User: The target is a DUF3850 domain-containing protein from Agrobacterium, and the binder is a nanobody.

Target: MPAIHDLKCLAPFYDAIVRGEKTFDVRKDDRAFQAGDTINLLRVDTNPGDYAHYPVLVCRVVYVLRGGQFGIEPGYVVLGIRYGAMEPQ

Starting nanobody: DVQLVESGGGLVQPGGSLRLSCAASGDISSFNQMGWYRQAPGKQRELVATITNNGLTIYADSVKGRFTISRDNAKNTVYLQMNSLRPEDTAVYYCNAIRLLRSGRVLNYWGQGTLVTVSS

This is the structural model for those sequences.
């Protein structure tokens, strides 16, 4: 069953995803991310008192590149993402 | 718990307009975000538009300038005004509401969907 992950996303990265410039997310592989999973990106800035002011970005993970290769540290993952794609309920 | 009921779908000719409504059973001011998604046959559900409780909006590129999302807190309703409709807008349109808990946990609510068909 595909998983849903609630993740913080720094404001510059969030904004780049909305603009369609950033189609990936790099982070620690601490949740066993898989293609087909959903990630909900919560915008945070340098003053993160209230991260509810911005829409949650609902993204589908479409590709997983695990670390330990291509100069990517073991224990990290590169997630290929599509913003705006949703799994059926 | 929370129920979302869409209405306003139907058959319309290319270039036409429709207004979708999403009525919530609860106070929509308690949601951080509401929005519209759509799913065409054989495709994945995709974002159309979202609006936050303080009025910030995001639109899919394919609908910018043609669709407008709005909310009426007094009526507990979110609207999607769809103008200049094209055959590629044909889909089931789903209302979505998101409650963001203080922990950062996201609760998602979905309606049953309303069909929009754009065809001559």
């Amino acid at each position: 069953m595909p998983a849903i992950h609630d993740l913080k996303c720094l404001a510059p990265f969030y904004d780049a995803i909305v603009r369609g410039e950033k189609t990936f997310d790099v982070r620690k592989d601490d949740r066993a991310f898989q293609a087909g999973d959903t990630i909900n990106l919560l915008r945070v800035d340098t003053n993160p008192g209230d991260y509810a002011h911005y829409p949650v970005l609902v993204c589908r993970v479409v590709y997983v590149l695990r670390g330990g290769q291509f100069g990517i540290e073991p224990g990290y993952v590169v997630l290929g993402i599509r913003y705006g794609a949703m799994e059926p309920q | 718990d929370v129920q979302l009921v869409e209405s306003g779908g139907g058959l319309v000719q290319p270039g036409g307009s429709l207004r979708l409504s999403c009525a919530a059973s609860g106070d929509i001011s308690s949601f951080n975000q509401m929005g519209w998604y759509r799913q065409a046959p054989g495709k994945q559900r995709e974002l159309v538009a979202t609006i936050t409780n303080n009025g910030l909006t995001i639109y899919a590129d394919s609908v910018k300038g043609r669709f407008t999302i709005s909310r009426d807190n007094a009526k507990n309703t979110v609207y999607l005004q769809m103008n200049s409709l094209r055959p590629e807008d044909t889909a089931v349109y789903y209302c979505n509401a998101i409650r963001l808990l203080r922990s950062g946990r996201v609760l998602n609510y979905w309606g049953q969907g309303t069909l929009v068909t754009v065809s001559s």

How does the starting design sit?

Expert: It uses all three CDRs and part of its framework. Numbering each chain sequentially, Q33 in CDR1 lies against target P55 and V56 and hydrogen-bonds to the latter's backbone. In CDR2, T52 and L56 cover target Y54, while I58 meets target V18, P55 and Y83. In CDR3, I98 and L100 rest on target V56 and Y51, and R105 and V106 engage target D6, the arginine through a salt bridge. Framework R45 and L47 pair their backbones with target M86 and G84.

All structures and binding effects here are computed estimates, untested by experiment.

User: What does V106I do?

Expert: It ranks worse than the start. Binder V106 fits against target D6, N40 and V56, with a backbone hydrogen bond to D6. Isoleucine adds only one carbon, yet the variant has no reliable pose. The site may be too snug for it.

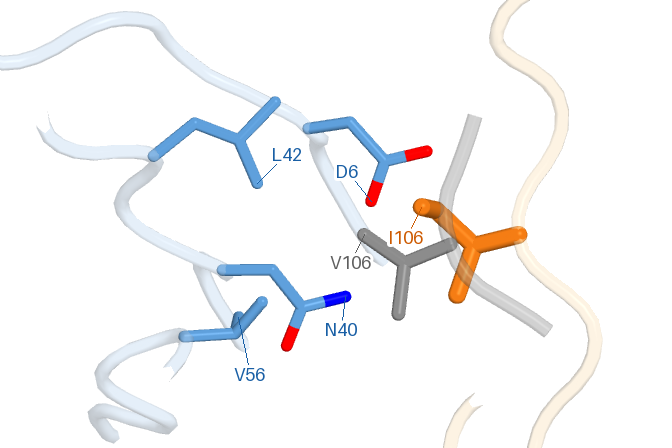
V106I laid onto the earlier pose, with the old side chain gray, the new one orange, and target D6, N40, L42 and V56 blue. These views use one predicted model apiece and draw its polar contacts as dashes; a bond that most other predictions lack is treated as absent in the text.

User: And T50V+L100G+V106I?

Expert: This is predicted to be deleterious too, so the start remains the current lead. Binder T50 only grazes target P55, whereas L100 lies against target Y51 with a side chain that glycine lacks. The variant cannot be placed with confidence, and since V106I ranks worse alone, the other mutations' effects are unclear.

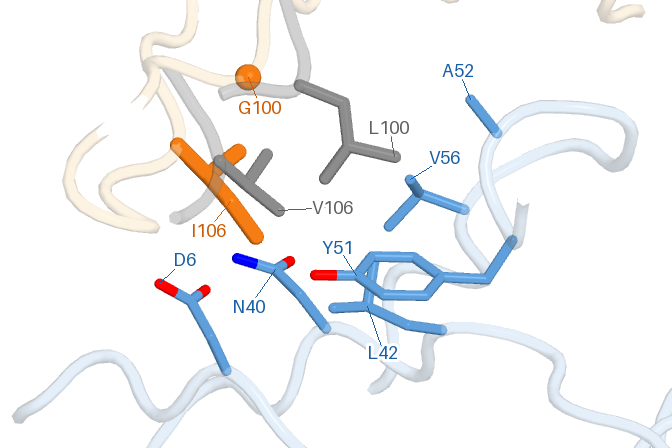
V106I and L100G laid onto the earlier pose, near target D6, N40, Y51 and V56.

User: What about N32D?

Expert: It ranks better and becomes the current lead. Asparagine and aspartate both just brush target A52, so the contacts do not explain the gain. With the shape almost unchanged, the negative charge may be responsible.

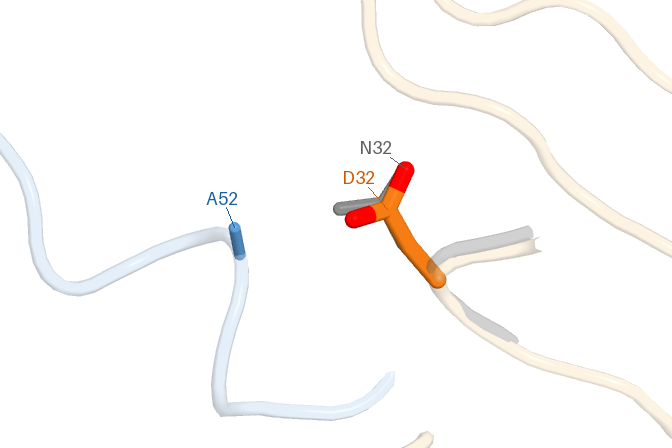
N32D beside target A52.

User: How does N54A+G104L+R105H fare?

Expert: It ranks far better, and all three mutations join D32 in the current lead. Binder A54 settles against target H53, which asparagine hardly reached. L104 puts a hydrophobic side chain on target L42 and Y51, where glycine offered almost nothing. R105 only skims target D6 in the preceding lead, as does H105 here.

Elsewhere, binder T52 gains a hydrogen bond to the target H53 backbone, binder D32 and R45 close onto target A52 and M86, and binder L100 leaves target V56. Burying more nonpolar surface plausibly helps, but this variant cannot divide the credit.

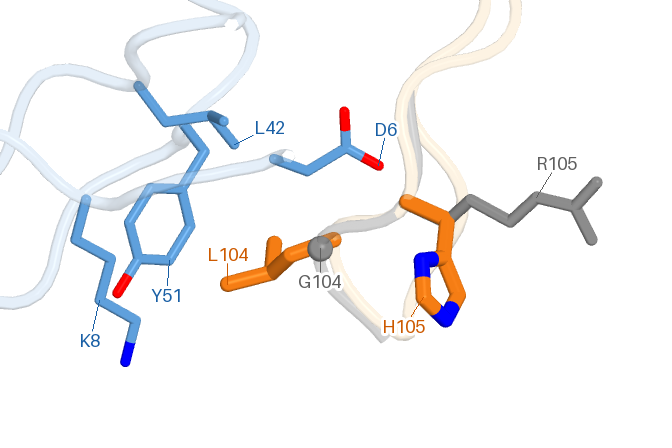
G104L and R105H with target D6, K8, L42 and Y51.

User: What happens with T52M?

Expert: It is predicted to be strongly deleterious. Binder T52 nestles against target H53, Y54 and P55 and hydrogen-bonds to the H53 backbone. Methionine, which has no hydroxyl, keeps only the Y54 and P55 contacts. Binder D32, A54 and I58 also lose their packing on target A52, H53 and Y83, suggesting that the longer chain pushes the surfaces apart.

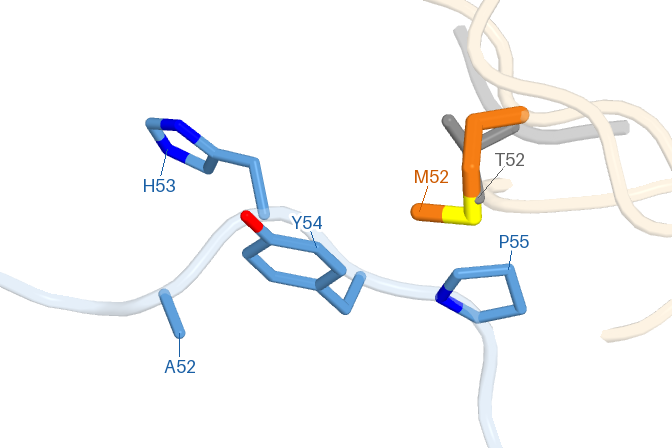
T52M with target A52, H53, Y54 and P55.

User: And D32N?

Expert: The reversal ranks far worse. Binder D32 now rests against target A52, while asparagine scarcely reaches it, and a new hydrogen bond from binder Q44 to target R60 does not compensate. Aspartate is thus favored over asparagine in two backgrounds.

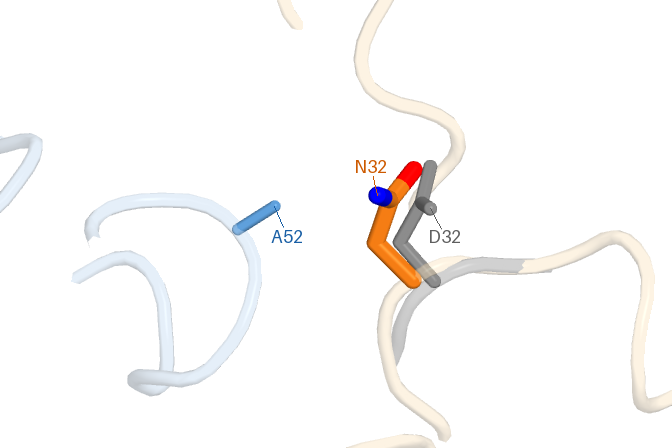
D32N beside target A52.

User: What does A54G+I98Y+L104H give?

Expert: It ranks far worse, with no dependable pose. In the current lead, A54 meets target H53, I98 meets target V56, and L104 covers target L42 and Y51. The mutations remove a methyl group, add a bulky ring and introduce polarity, respectively. Any of these could disturb the packing.

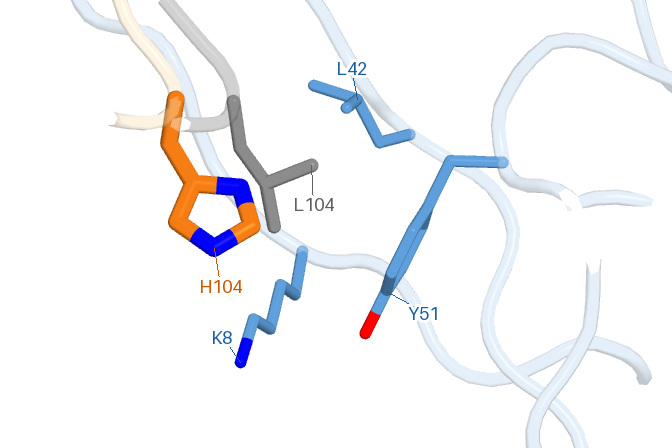
L104H laid onto the earlier pose, near target K8, L42 and Y51.

User: How about D32V+I98L+N108S?

Expert: This combination is predicted to be strongly deleterious. It removes the binder's charge beside target A52, shifts the branching of the side chain on target V56, and shortens N108, which lies at the fringe of target N40 and V58. The new pose is uncertain. Losing aspartate is a reasonable suspect, though it is not isolated here.

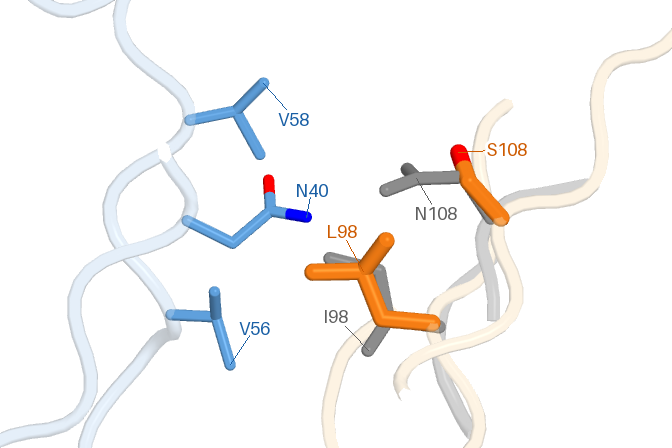
I98L and N108S laid onto the earlier pose, near target N40, V56 and V58.

User: What does L56N do?

Expert: It is predicted to be neutral, and the current lead keeps leucine. Binder L56 leans on target H53 and Y54. Asparagine retains the Y54 contact and trades packing on H53 for a hydrogen bond to its backbone, apparently an even exchange.

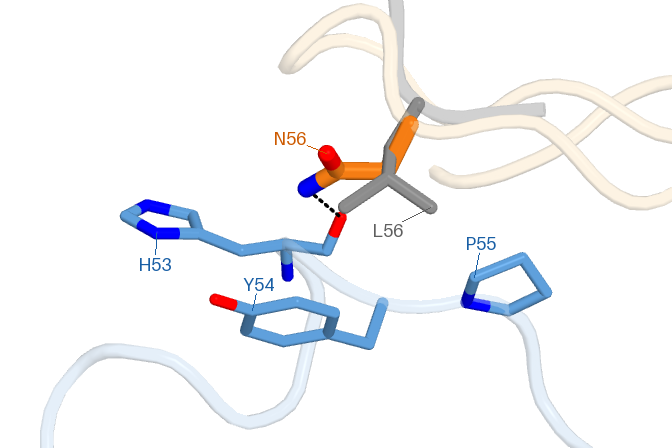
L56N with target H53, Y54 and P55.

User: And L104G?

Expert: That ranks far worse. Glycine gives up the packing on target L42 and Y51, leaving only glancing contact with target D6 and L42. Binder L100 regains target V56, but binder D32 slips off target A52. This single reversal shows that L104 matters to the current lead's predicted binding, probably by covering that hydrophobic patch.

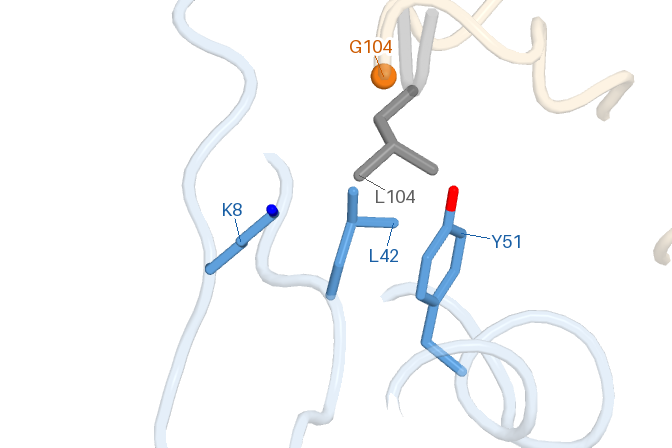
L104G with target K8, L42 and Y51.

User: What is the effect of D32M?

Expert: It is predicted to be strongly deleterious. Methionine keeps the contact with target A52 and adds target V56, while binder Q44 gains a hydrogen bond to target E87. These contacts do not account for the result, which again suggests a preference for a short, acidic side chain.

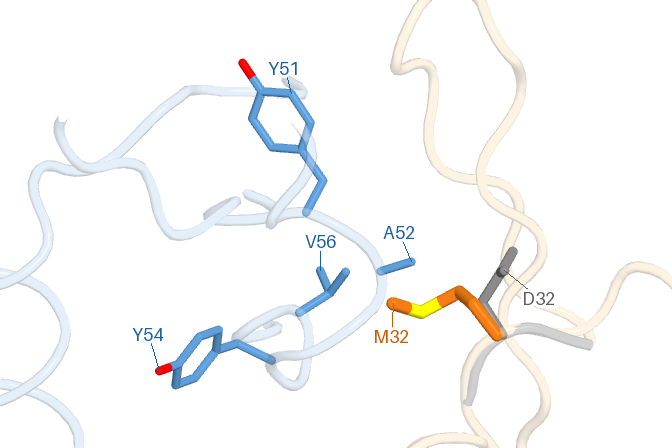
D32M with target Y51, A52, Y54 and V56.

User: How does L56S compare with the current lead?

Expert: It ranks far worse. Serine loses leucine's packing on target H53 and Y54 and only grazes H53 and P55. Binder T52 also loses its hydrogen bond to the target backbone. Since asparagine is tolerated, small size is a likelier cause than polarity.

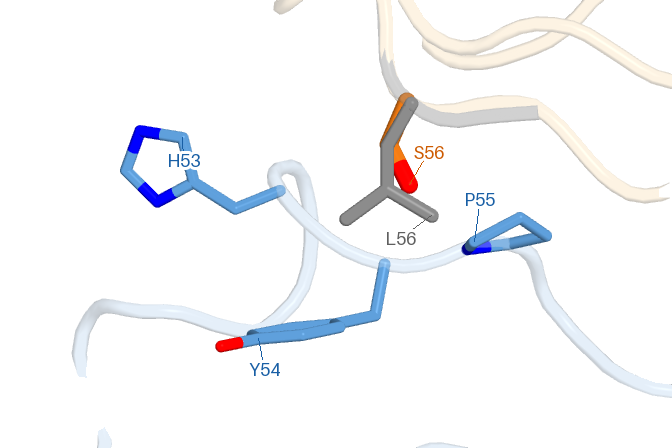
L56S with target H53, Y54 and P55.

User: What about Q33N?

Expert: The mutation is predicted to be strongly deleterious. Binder Q33 lies along target P55 and V56 and hydrogen-bonds to the V56 backbone. Asparagine carries the same amide on a chain one carbon shorter, so it may fall short, although there is no trustworthy pose to confirm this.

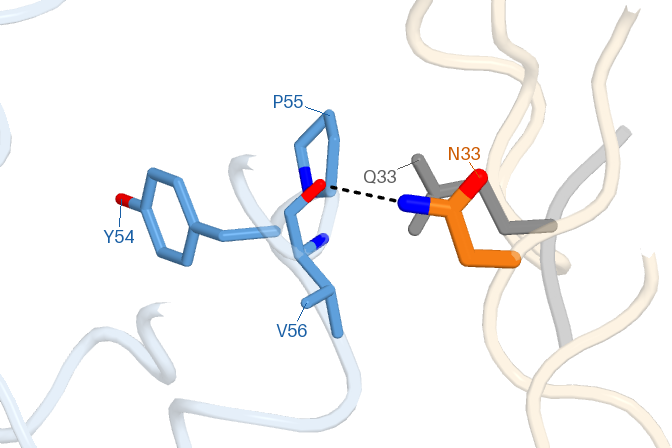
Q33N with target Y54, P55 and V56.

User: And T52W+L104H+V106H?

Expert: This variant ranks far worse, and its placement is unresolved. Tryptophan replaces the small hydrogen-bonding side chain beside target H53. Polar rings replace both the leucine on target L42 and Y51 and the valine on target D6, N40 and V56. Crowding and lost hydrophobic contact are both plausible, with no single mutation to blame.

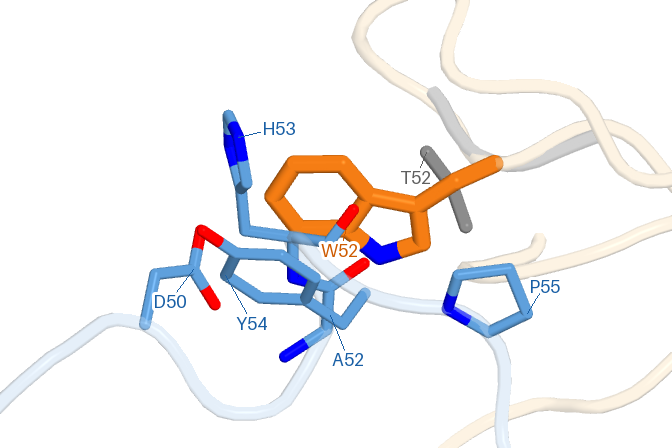
T52W laid onto the earlier pose, near target D50, A52, H53, Y54 and P55.

User: What does L56V do?

Expert: It is predicted to be beneficial and is carried into the current lead. The binder's new V56 keeps target H53 and Y54 and adds P55. Valine branches close to the backbone, which may suit the contour of this target loop. In the framework, Q44 gains a hydrogen bond to target E87, while R45 loses its packing on target M86.

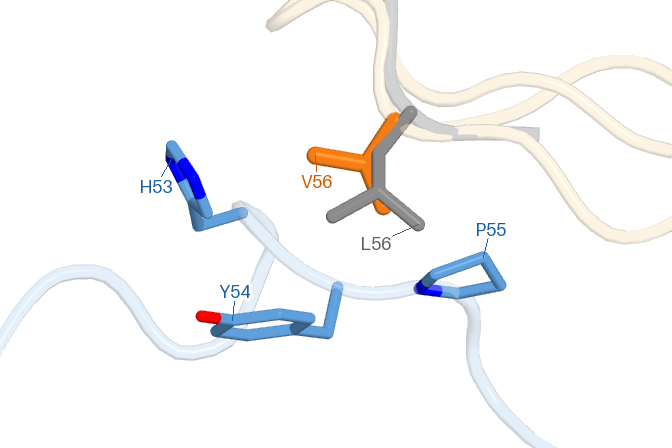
L56V with target H53, Y54 and P55.

User: How does T52L fare?

Expert: It ranks far worse. Leucine still touches target H53, Y54 and P55 but cannot make threonine's hydrogen bond. Binder D32 loses target A52, and binder A54 and V56 lose target H53. New packing by binder R45 and V106 on target M86 and L42 does not make up for it. As with methionine, the missing hydroxyl, the extra bulk or both could be responsible.

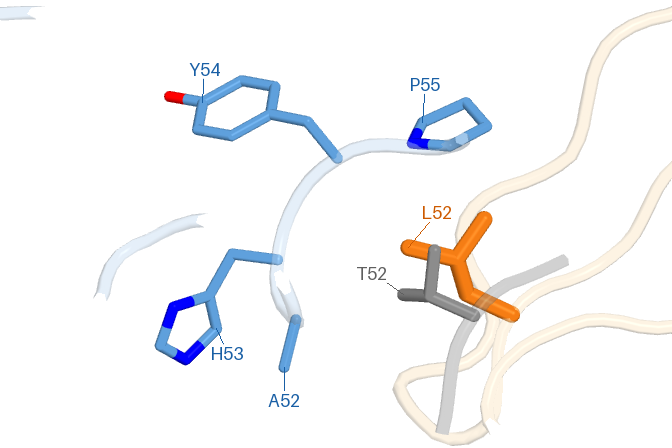
T52L with target A52, H53, Y54 and P55.

User: And V56W+H105Y+V106Q?

Expert: Together they are predicted to be strongly deleterious. In the current lead, binder V56 fits against target H53 through P55, H105 now hydrogen-bonds to target D6, and V106 sits on target D6, N40 and V56. All three replacements are larger and may crowd these sites, but no clear pose emerges and their effects cannot be separated.

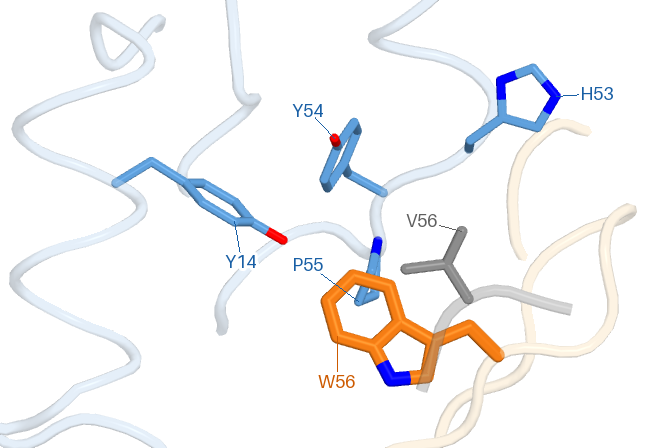
Binder V56W laid onto the earlier pose, near target Y14, H53, Y54 and P55.

User: Which design ranks best overall?

Expert: The one carrying N32D+N54A+L56V+G104L+R105H. It ranks far better than the start, and its interface is predicted with confidence.

Final nanobody: DVQLVESGGGLVQPGGSLRLSCAASGDISSFDQMGWYRQAPGKQRELVATITNAGVTIYADSVKGRFTISRDNAKNTVYLQMNSLRPEDTAVYYCNAIRLLRSLHVLNYWGQGTLVTVSS

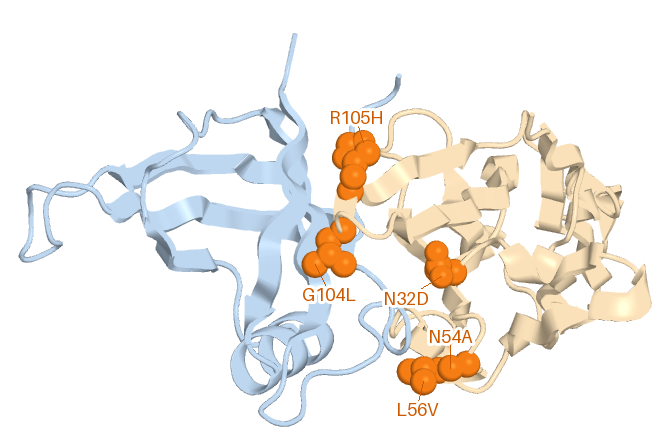
The final complex, with the target pale blue, the binder pale orange, and side chains that differ from the start as orange spheres.

User: What does this target want from a binder?

Expert: The predictions favor a close fit around the target loop from Y51 to V56, including hydrogen bonds to its backbone. On the binder, that means glutamine's reach at 33, threonine's small size and hydroxyl at 52, and aspartate at 32. Valine is the best residue tried at binder position 56, with leucine and asparagine tolerated.

In CDR3, they favor a hydrophobic leucine at 104 over target L42 and Y51, and a compact valine at 106 beside target D6 and N40. Binder A54 and H105 contact target H53 and D6, but neither is assessed alone. The framework contacts along target Y83 to E87 complete the modeled interface, though no variant mutates them.

The binder changes to avoid are shortening 33, putting larger nonpolar side chains at 52, losing the charge at 32, shrinking 56 to serine or 104 to glycine, and enlarging 106. Every variant that adds tyrosine or tryptophan also ranks far worse, although each carries other mutations too.